# Antibody Fv variants against a 2-hydroxyacid dehydrogenase domain protein

An arginine on a target loop, within reach of both antibody chains, marks this site. The target is a D-isomer specific 2-hydroxyacid dehydrogenase NAD-binding domain-containing protein from a Gammaproteobacteria bacterium. All structures and binding outcomes here are computed, not measured.

Target sequence: MRFHRLIHLFERQQQAKHWEELTQRPAPDVTVGIMGLGKLGEALARQLKTLNYRLIGYRRSAVEIEGVEIFHGADQVKTFLGRAEILVLLMPATQETRHILNEETLAYLPTGAFVINAGRGDLIDEPALLSALDSGHLGGAALDVFEQEPLPEENPLWNHPKVLVTPHIGSITFPPTACRYIADAIRDHKATGQWPNLVKTEAGY

Starting Fv: VH: EVQLVQSGAEVKKPGESLRISCKGSGYDFEDYWLTWVRQMPGKGLEWMGRILAWMGLTNYSPSFQGHVTISADKSISTAYLQWSSLKASDTAMYYCARNGSYDSYSLDYWGQGTLVTVSS VL: DIQMTQSPSSLSASVGDRVTITCRASQSISKHLNWYQQKPGKAPKLLIYAASSLQSGVPSRFSGSGSGTDFTLTISSLQPEDFATYYCQQDYSGSRQTFGQGTKVEIK

A model of the two together, with the target as the first chain:
């Protein structure tokens, strides 16, 4: 099973028309965690709020954002990560945020969690990510950014069956579309005990 | 400007607890990873682990996981390395160091070291 | 963990000699390699970061090169103050960084 077909689905989904279709469907019973609640993260939170996801966010200080349960500071990061069935990374690249998602922090995520990196490539320790995918701890990852760009052809992320690799699309629609795909997979897994082949079912080819 | 000042040398017996400290100044302490490095007598450098104080996140080398605890008090810009029960093999020089390069996790500023001697 | 192997473990050289120290990673680490100098009784000092970038205040006789798995520290003209042990360190894995075992440089 491969996530490569998600690129094809993005190409078919027009921003305006597909967005209207998404807002008409009931949101799956899934918690989305946003790490990086700057201007872009707040915009994503507003978009996902209109889609009725359960939203949690992590930030440095306890500032309220309507519709988002906020976690902050040194003693809440583990609890935040442990509730994120889908984790979206939108932090800026800084000294402190490099490899913020590493072996220890990935382990805090619930079993079967998905990671969407639409921030900067160096937010994720790539060997740690591969280990968590290979062990079955993570259900998958959607990656629009990488530590080395362009992503070298020998990098194992290219062909990993649980990884969607997209070439720095940067589209405002990438995170919500990826969230819906992943949320449908999580819902179906909760119901059946198996990870469905969403690409086969939807694409027909 | 940037300085890391470590606590003084310690002489301890096996089984005793110990906490050594590293105080940072001249920069926004909690915003940078702080690393502990061990050097046993006559041996090379060993990466022990690191802490990011504002998030309370730690990483440990597998060789030190469960043996030491790394912590910080951001209100006084101080990182700690502690043992609940020392062994004679813990006799070493211990350095703290800051990750400061924008392009890497290079250790650009180092404390002066804390010598820990564990003997009966 | 990513293992870092330095070569040679020690060497003797004369003032003015060109000295080359190598460091090999057990897997590709791109350019995420740093070099440190440590003199007896002193804390280590950063020389080179990101494989080839010279740290501020380090003499230009020091240079680094390499990418992937093989890296080199070069001292173009050894000076008396360069007696030290040199360490490479990978930081490709931020949560699992490792040092090489060190190379002692002695004047003969």
């Amino acid at each position: 099973m491969r996530f490569h077909r998600l690129i094809h689905l993005f190409e078919r989904q027009q921003q305006a028309k597909h967005w209207e279709e998404l807002t008409q469907r009931p949101a799956p019973d899934v918690t989305v965690g946003i790490m990086g609640l700057g201007k872009l993260g707040e915009a994503l939170a507003r978009q996902l709020k209109t889609l009725n996801y359960r939203l949690i966010g992590y930030r440095r200080s306890a500032v309220e954002i309507e519709g988002v349960e906020i976690f902050h500071g040194a003693d809440q990061v583990k609890t935040f990560l442990g509730r994120a069935e889908i984790l979206v990374l939108l932090m800026p690249a800084t000294q402190e945020t490099r490899h913020i998602l590493n072996e220890e922090t990935l382990a805090y995520l619930p079993t079967g969690a998905f990671v969407i990196n639409a921030g900067r490539g160096d937010l994720i320790d790539e060997p740690a990510l591969l280990s968590a995918l290979d062990s079955g701890h993570l259900g998958g990852a959607a990656l629009d950014v990488f530590e080395q760009e362009p992503l070298p052809e020998e990098n194992p992320l290219w062909n990993h069956p649980k990884v969607l690799v997209t070439p720095h699309i940067g589209s405002i629609t990438f995170p919500p579309t990826a969230c819906r795909y992943i949320a449908d997979a999580i819902r179906d897994h909760k119901a059946t005990g198996q990870w469905p082949n969403l690409v086969k079912t939807e694409a027909g080819y | 400007e940037v300085q890391l000042v470590q606590s003084g040398a310690e002489v301890k017996k096996p089984g005793e607890s110990l906490r050594i400290s590293c105080k940072g100044s001249g920069y926004d302490f909690e915003d940078y990873w702080l690393t502990w490095v061990r050097q046993m007598p006559g041996k090379g450098l060993e990466w022990m682990g690191r802490i990011l104080a504002w998030m309370g996140l730690t990483n440990y080398s597998p060789s030190f996981q469960g043996h030491v605890t790394i912590s910080a008090d951001k209100s006084i810009s101080t990182a700690y390395l502690q043992w609940s029960s020392l062994k004679a093999s813990d006799t070493a020089m211990y350095y703290c160091a800051r990750n400061g390069s924008y392009d890497s996790y290079s250790l650009d500023y180092w404390g002066q070291g804390t010598l820990v001697t564990v003997s009966s | 963990d990513i293992q870092m192997t330095q070569s040679p473990s020690s060497l003797s050289a004369s003032v003015g000699d060109r000295v080359t120290i190598t460091c090999r990673a057990s897997q590709s680490i791109s350019k995420h390699l740093n070099w440190y100098q440590q003199k007896p009784g002193k804390a280590p000092k950063l020389l080179i970061y990101a494989a080839s970038s010279l740290q501020s205040g380090v003499p230009s006789r020091f240079s680094g090169s390499g990418s992937g798995t093989d890296f080199t520290l070069t001292i173009s003209s050894l000076q008396p103050e360069d007696f030290a042990t040199y360490y490479c360190q990978q930081d490709y894995s931020g949560s699992r960084q490792t040092f090489g075992q060190g190379t002692k440089v002695e004047i003969k």

H: and L: mark heavy- and light-chain residues, numbered sequentially along each chain, and unprefixed residues belong to the target. The loop arginine is R98. Each variant is built on the incumbent, the best design so far.

## 1. H:G56V + H:N59R + L:S95Y

Against the starting design, this variant is predicted to be a poorer binder. Originally H:G56 grazes A74, H:N59 hydrogen-bonds to N102 and E104, and L:S95 lies against N102 while bonding to D125. All three replacements are bulkier and may crowd the site, but no reliable pose emerges to confirm this. The starting design stays.

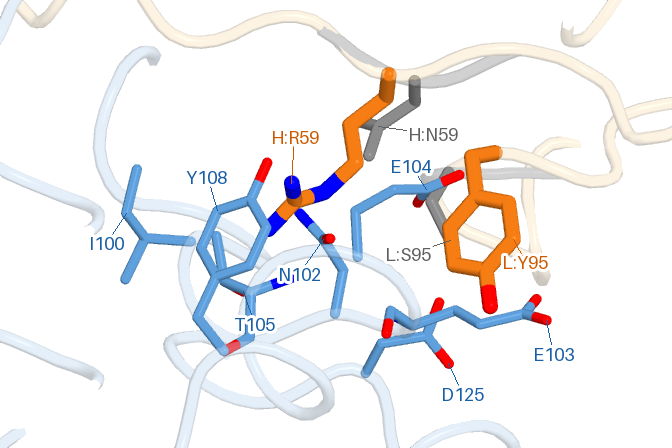
H:N59R and L:S95Y overlaid on the starting pose near N102, E104 and D125, with old side chains gray, new ones orange and target residues blue. In every panel, a dashed line is a polar contact in that particular model; some don't hold up in repeat predictions, and the text doesn't count them.

## 2. H:Y102R + H:D108A + L:Q97E

This variant will presumably bind far more strongly than the incumbent. In CDR-H3, H:R102 packs against Q95, which the tyrosine only brushed. H:108 and L:97 make no steady target contact before or after. Elsewhere, H:N99 gains a hydrogen bond to Q95 and L:Y92 a backbone bond to R98, while L:H32 loses its bonds to R98 and E147.

Added positive charge may suit this largely acidic site, though no substitution is tested alone. All three carry forward.

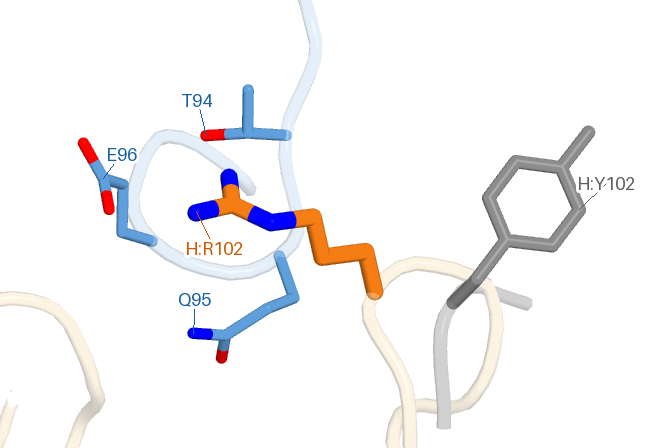
H:Y102R beside target T94, Q95 and E96.

## 3. L:H32Y + L:G94T

With this pair, the Fv is predicted to be a tighter binder. L:H32 has only glancing contact with R98 and E147, whereas L:Y32 packs on the arginine and hydrogen-bonds to the glutamate. The longer aromatic side chain plausibly bridges the two better. L:T94 bonds to H99 in place of the glycine's backbone bond, and L:Y92 loses its bond to R98. Both substitutions join the incumbent.

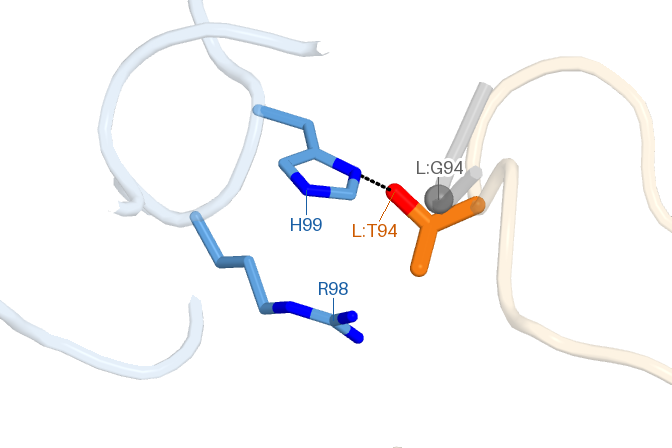
L:G94T beside target R98 and H99.

## 4. L:Y32V + L:Y92I + L:T94H

When these are introduced, the modelled complex is much weaker. The original residues engage R98 and E147 (L:Y32), P127 (L:Y92) and H99 (L:T94). The variant cannot be placed confidently, but valine lacks the tyrosine's reach and hydroxyl, and histidine may be too large beside H99. The incumbent stands.

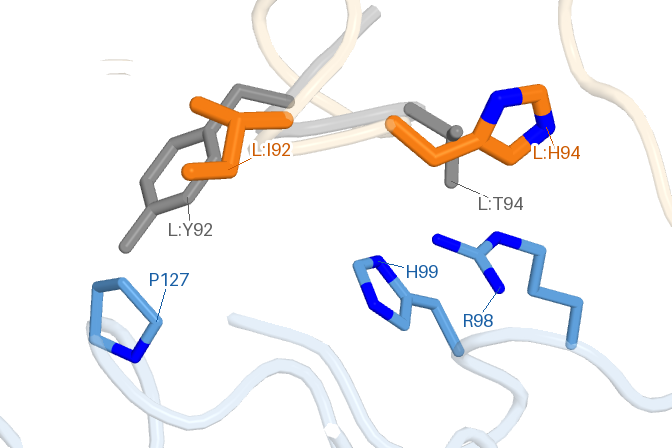
L:T94H and L:Y92I with target R98, H99 and P127.

## 5. H:T58S + H:N59P

The predicted outcome is a large loss of binding. H:T58 only skims E104, but H:N59 hydrogen-bonds to both N102 and E104. Proline cannot supply those side-chain bonds and may distort the end of CDR-H2, an inference made without a dependable pose. Neither substitution is kept.

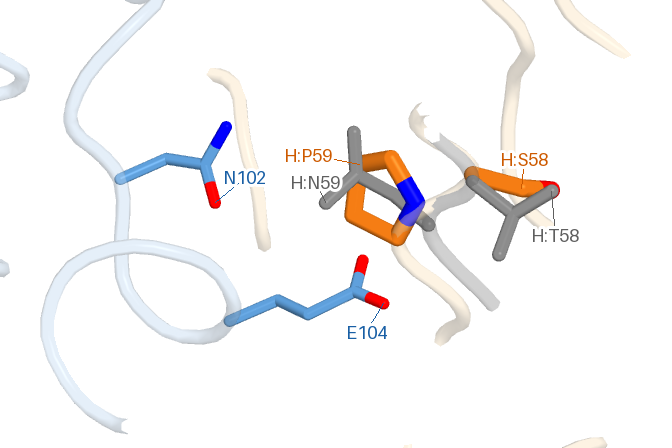
H:N59P and H:T58S near target N102 and E104.

## 6. H:S106G + L:Y92L + L:T94G

Predicted affinity after these substitutions: greatly improved. L:L92 keeps the tyrosine's packing on P127 and adds a backbone bond to R98. The restored L:G94 again bonds to H99 through its backbone. H:106 has no lasting target contact in either form.

H:W33 gains a bond to the R98 backbone and packs on I100. Around E96, H:Y32 gains packing, H:L52 and H:W54 lose contacts, and H:D31 no longer sits near its like charge. Smaller side chains may let the Fv settle better around the R98 loop. This variant becomes the incumbent.

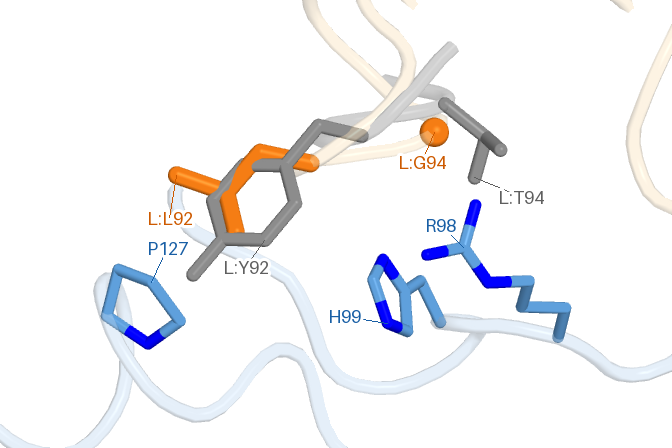
L:Y92L and L:T94G with target R98, H99 and P127.

## 7. H:D103G + L:G94S + L:E97Y

These substitutions are predicted to leave a poorer binder. L:S94 trades the glycine's backbone bond to H99 for packing there and bonds to D125. L:Y97 newly bonds to H99, while H:103 still has no steady contact.

However, the H:Y105 bond to E147, the L:L92 bond to R98 and the L:S95 packing on N102 disappear. The new contacts apparently do not repay those losses, and the incumbent stays.

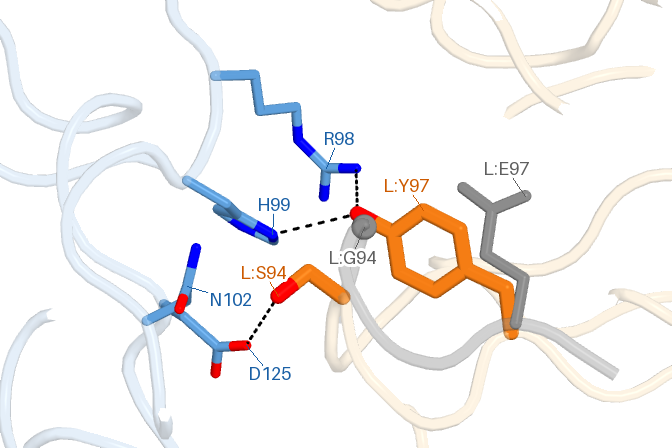
L:G94S and L:E97Y among target R98, H99, N102 and D125.

## 8. H:R50K + H:N59S + H:S101A

This variant is expected to bind far more weakly. H:R50 bonds to the H99 backbone, a contact lysine does not keep. H:S59 merely grazes E104, where asparagine bonded to both it and N102. H:A101 loses a faint contact with Q95, and L:S95 leaves N102. These conservative swaps probably shorten the reach of needed polar groups, and none is retained.

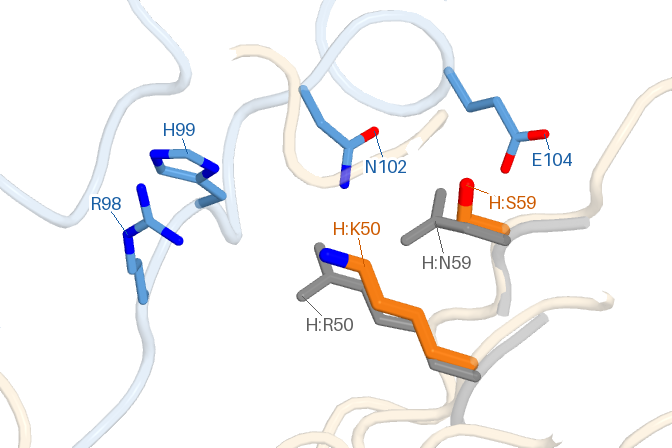
H:R50K and H:N59S near target H99, N102 and E104.

## 9. H:W54V + H:Y105F

This pair gives a much looser binder in the prediction. H:W54 covers Y58, R60 and M91, while H:Y105 packs on R98 and bonds to E147. Valine removes most of the packing surface and phenylalanine removes the hydroxyl. Either could matter, as the variant's placement is uncertain. The incumbent holds.

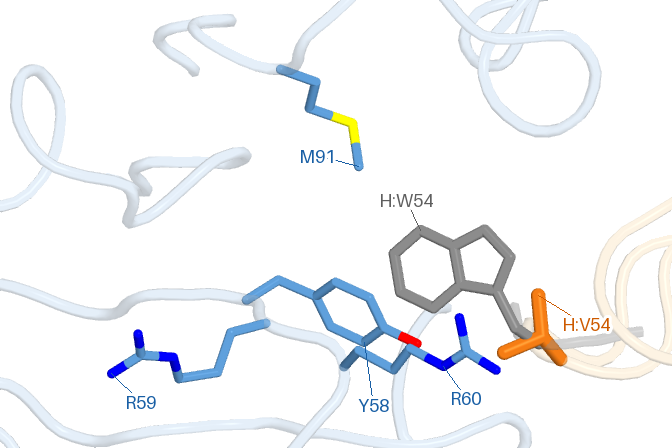
H:W54V with target Y58, R60 and M91.

## 10. H:R102G + L:S93T

With these introduced, the modelled complex is about as tight as before. H:G102 replaces the arginine's packing on Q95 with a backbone bond to E96. L:T93 keeps the serine's bond to D125 and adds packing there. The arginine therefore seems dispensable, at least in this pairing. The incumbent is unchanged.

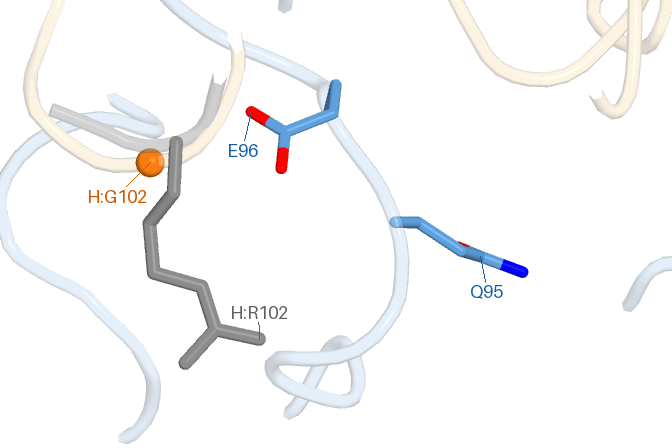
H:R102G beside target Q95 and E96.

## 11. H:W54E + H:G56W + L:S95L

The computed outcome is a steep loss of binding, with no trustworthy pose. Glutamate might pair with R60, but cannot replace the H:W54 ring over Y58 and M91. Tryptophan and leucine may also crowd the spots where H:G56 approaches A74 and L:S95 meets N102. All three are dropped.

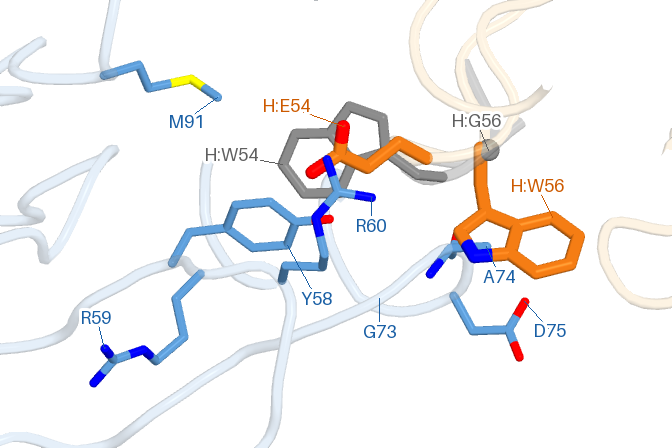
H:W54E and H:G56W overlaid on the incumbent's pose near Y58, R60, A74 and M91.

## 12. H:D31N + H:M55I + H:S101L

Predicted affinity here: sharply reduced. H:D31 forms a salt bridge with R60, which neutral asparagine cannot. H:M55 nestles among M35, Y58, V77 and I100, where branched isoleucine may fit poorly. Leucine adds bulk where H:S101 skims Q95. Without a credible pose the cause stays open, and the incumbent remains.

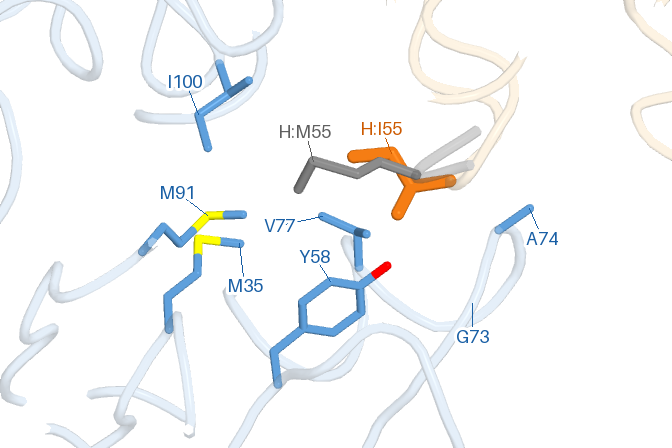
H:M55I overlaid on the incumbent's pose among M35, Y58, V77 and I100.

## 13. H:G56I + H:R102A + L:Y32L

This set is predicted to leave a far poorer binder, with no settled pose. Isoleucine adds bulk near A74, alanine shortens the side chain on Q95, and leucine removes the ring lying on R98 and E147. Because variant 10 tolerates losing H:R102, the other two substitutions are likelier causes. None carries forward.

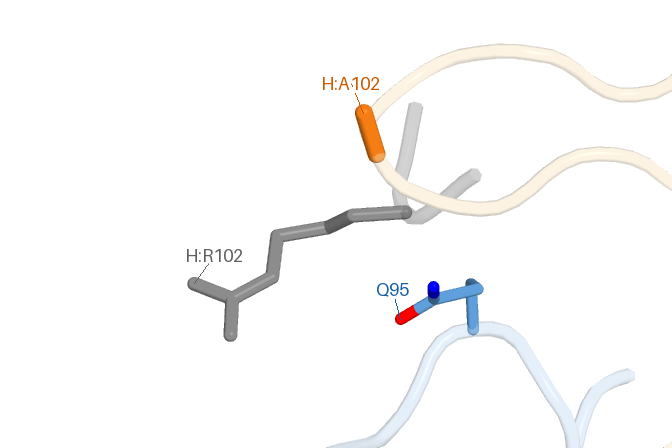
H:R102A overlaid on the incumbent's pose beside Q95.

## 14. L:L92W + L:S93Y + L:S95I

This variant will presumably bind much more weakly. In the incumbent, these CDR-L3 residues meet R98 and P127, D125, and N102, respectively. Enlarging all three may overfill the space, although the pose is too uncertain to show it. The incumbent is retained.

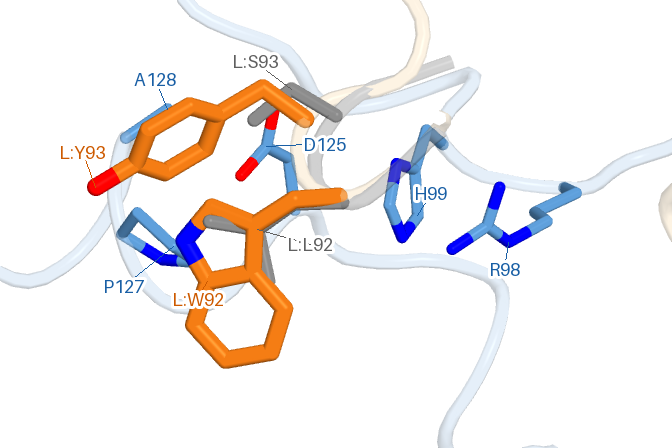
L:L92W and L:S93Y overlaid on the incumbent's pose near R98, D125 and P127.

## What the target favors

Variant 6 is the best overall, with a confidently modelled interface and far stronger predicted binding than the start. It carries H:Y102R + H:S106G + H:D108A + L:H32Y + L:Y92L + L:Q97E.

Final Fv: VH: EVQLVQSGAEVKKPGESLRISCKGSGYDFEDYWLTWVRQMPGKGLEWMGRILAWMGLTNYSPSFQGHVTISADKSISTAYLQWSSLKASDTAMYYCARNGSRDSYGLAYWGQGTLVTVSS VL: DIQMTQSPSSLSASVGDRVTITCRASQSISKYLNWYQQKPGKAPKLLIYAASSLQSGVPSRFSGSGSGTDFTLTISSLQPEDFATYYCQQDLSGSRETFGQGTKVEIK

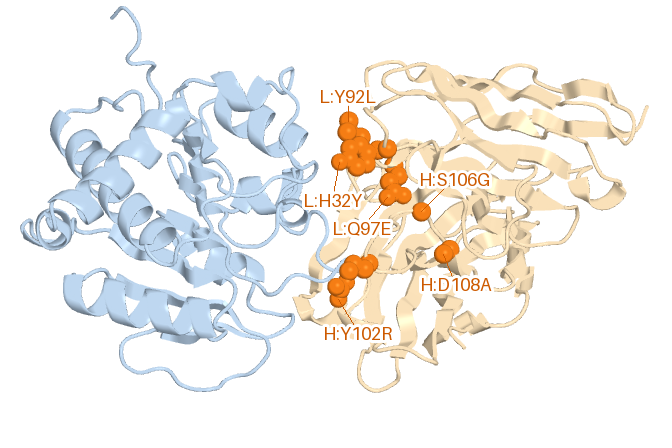
The final complex, with the target pale blue, the binder pale orange and side chains that differ from the start as orange spheres.

Every variant combines substitutions, so single-position preferences are inferences. The predictions favor surrounding R98 and H99: tyrosines at H:105 and L:32 against R98 and E147, H:W33 and H:R50 bonding to the target backbone, and backbone bonds from L:D91, L:L92 and L:G94.

They also favor H:W54, H:M55 and H:L57 over the hydrophobic patch around Y58, V77 and I100. At the polar edges, acidic H:E30 and H:D31 pair with R60, L:R96 pairs with E103, H:N59 bridges N102 and E104, and a small hydroxyl side chain at L:93 meets D125. H:102 appears more permissive.

The predictions disfavor variants that add bulk at H:56 or L:95, replace H:N59, or remove the rings at H:54 or L:32.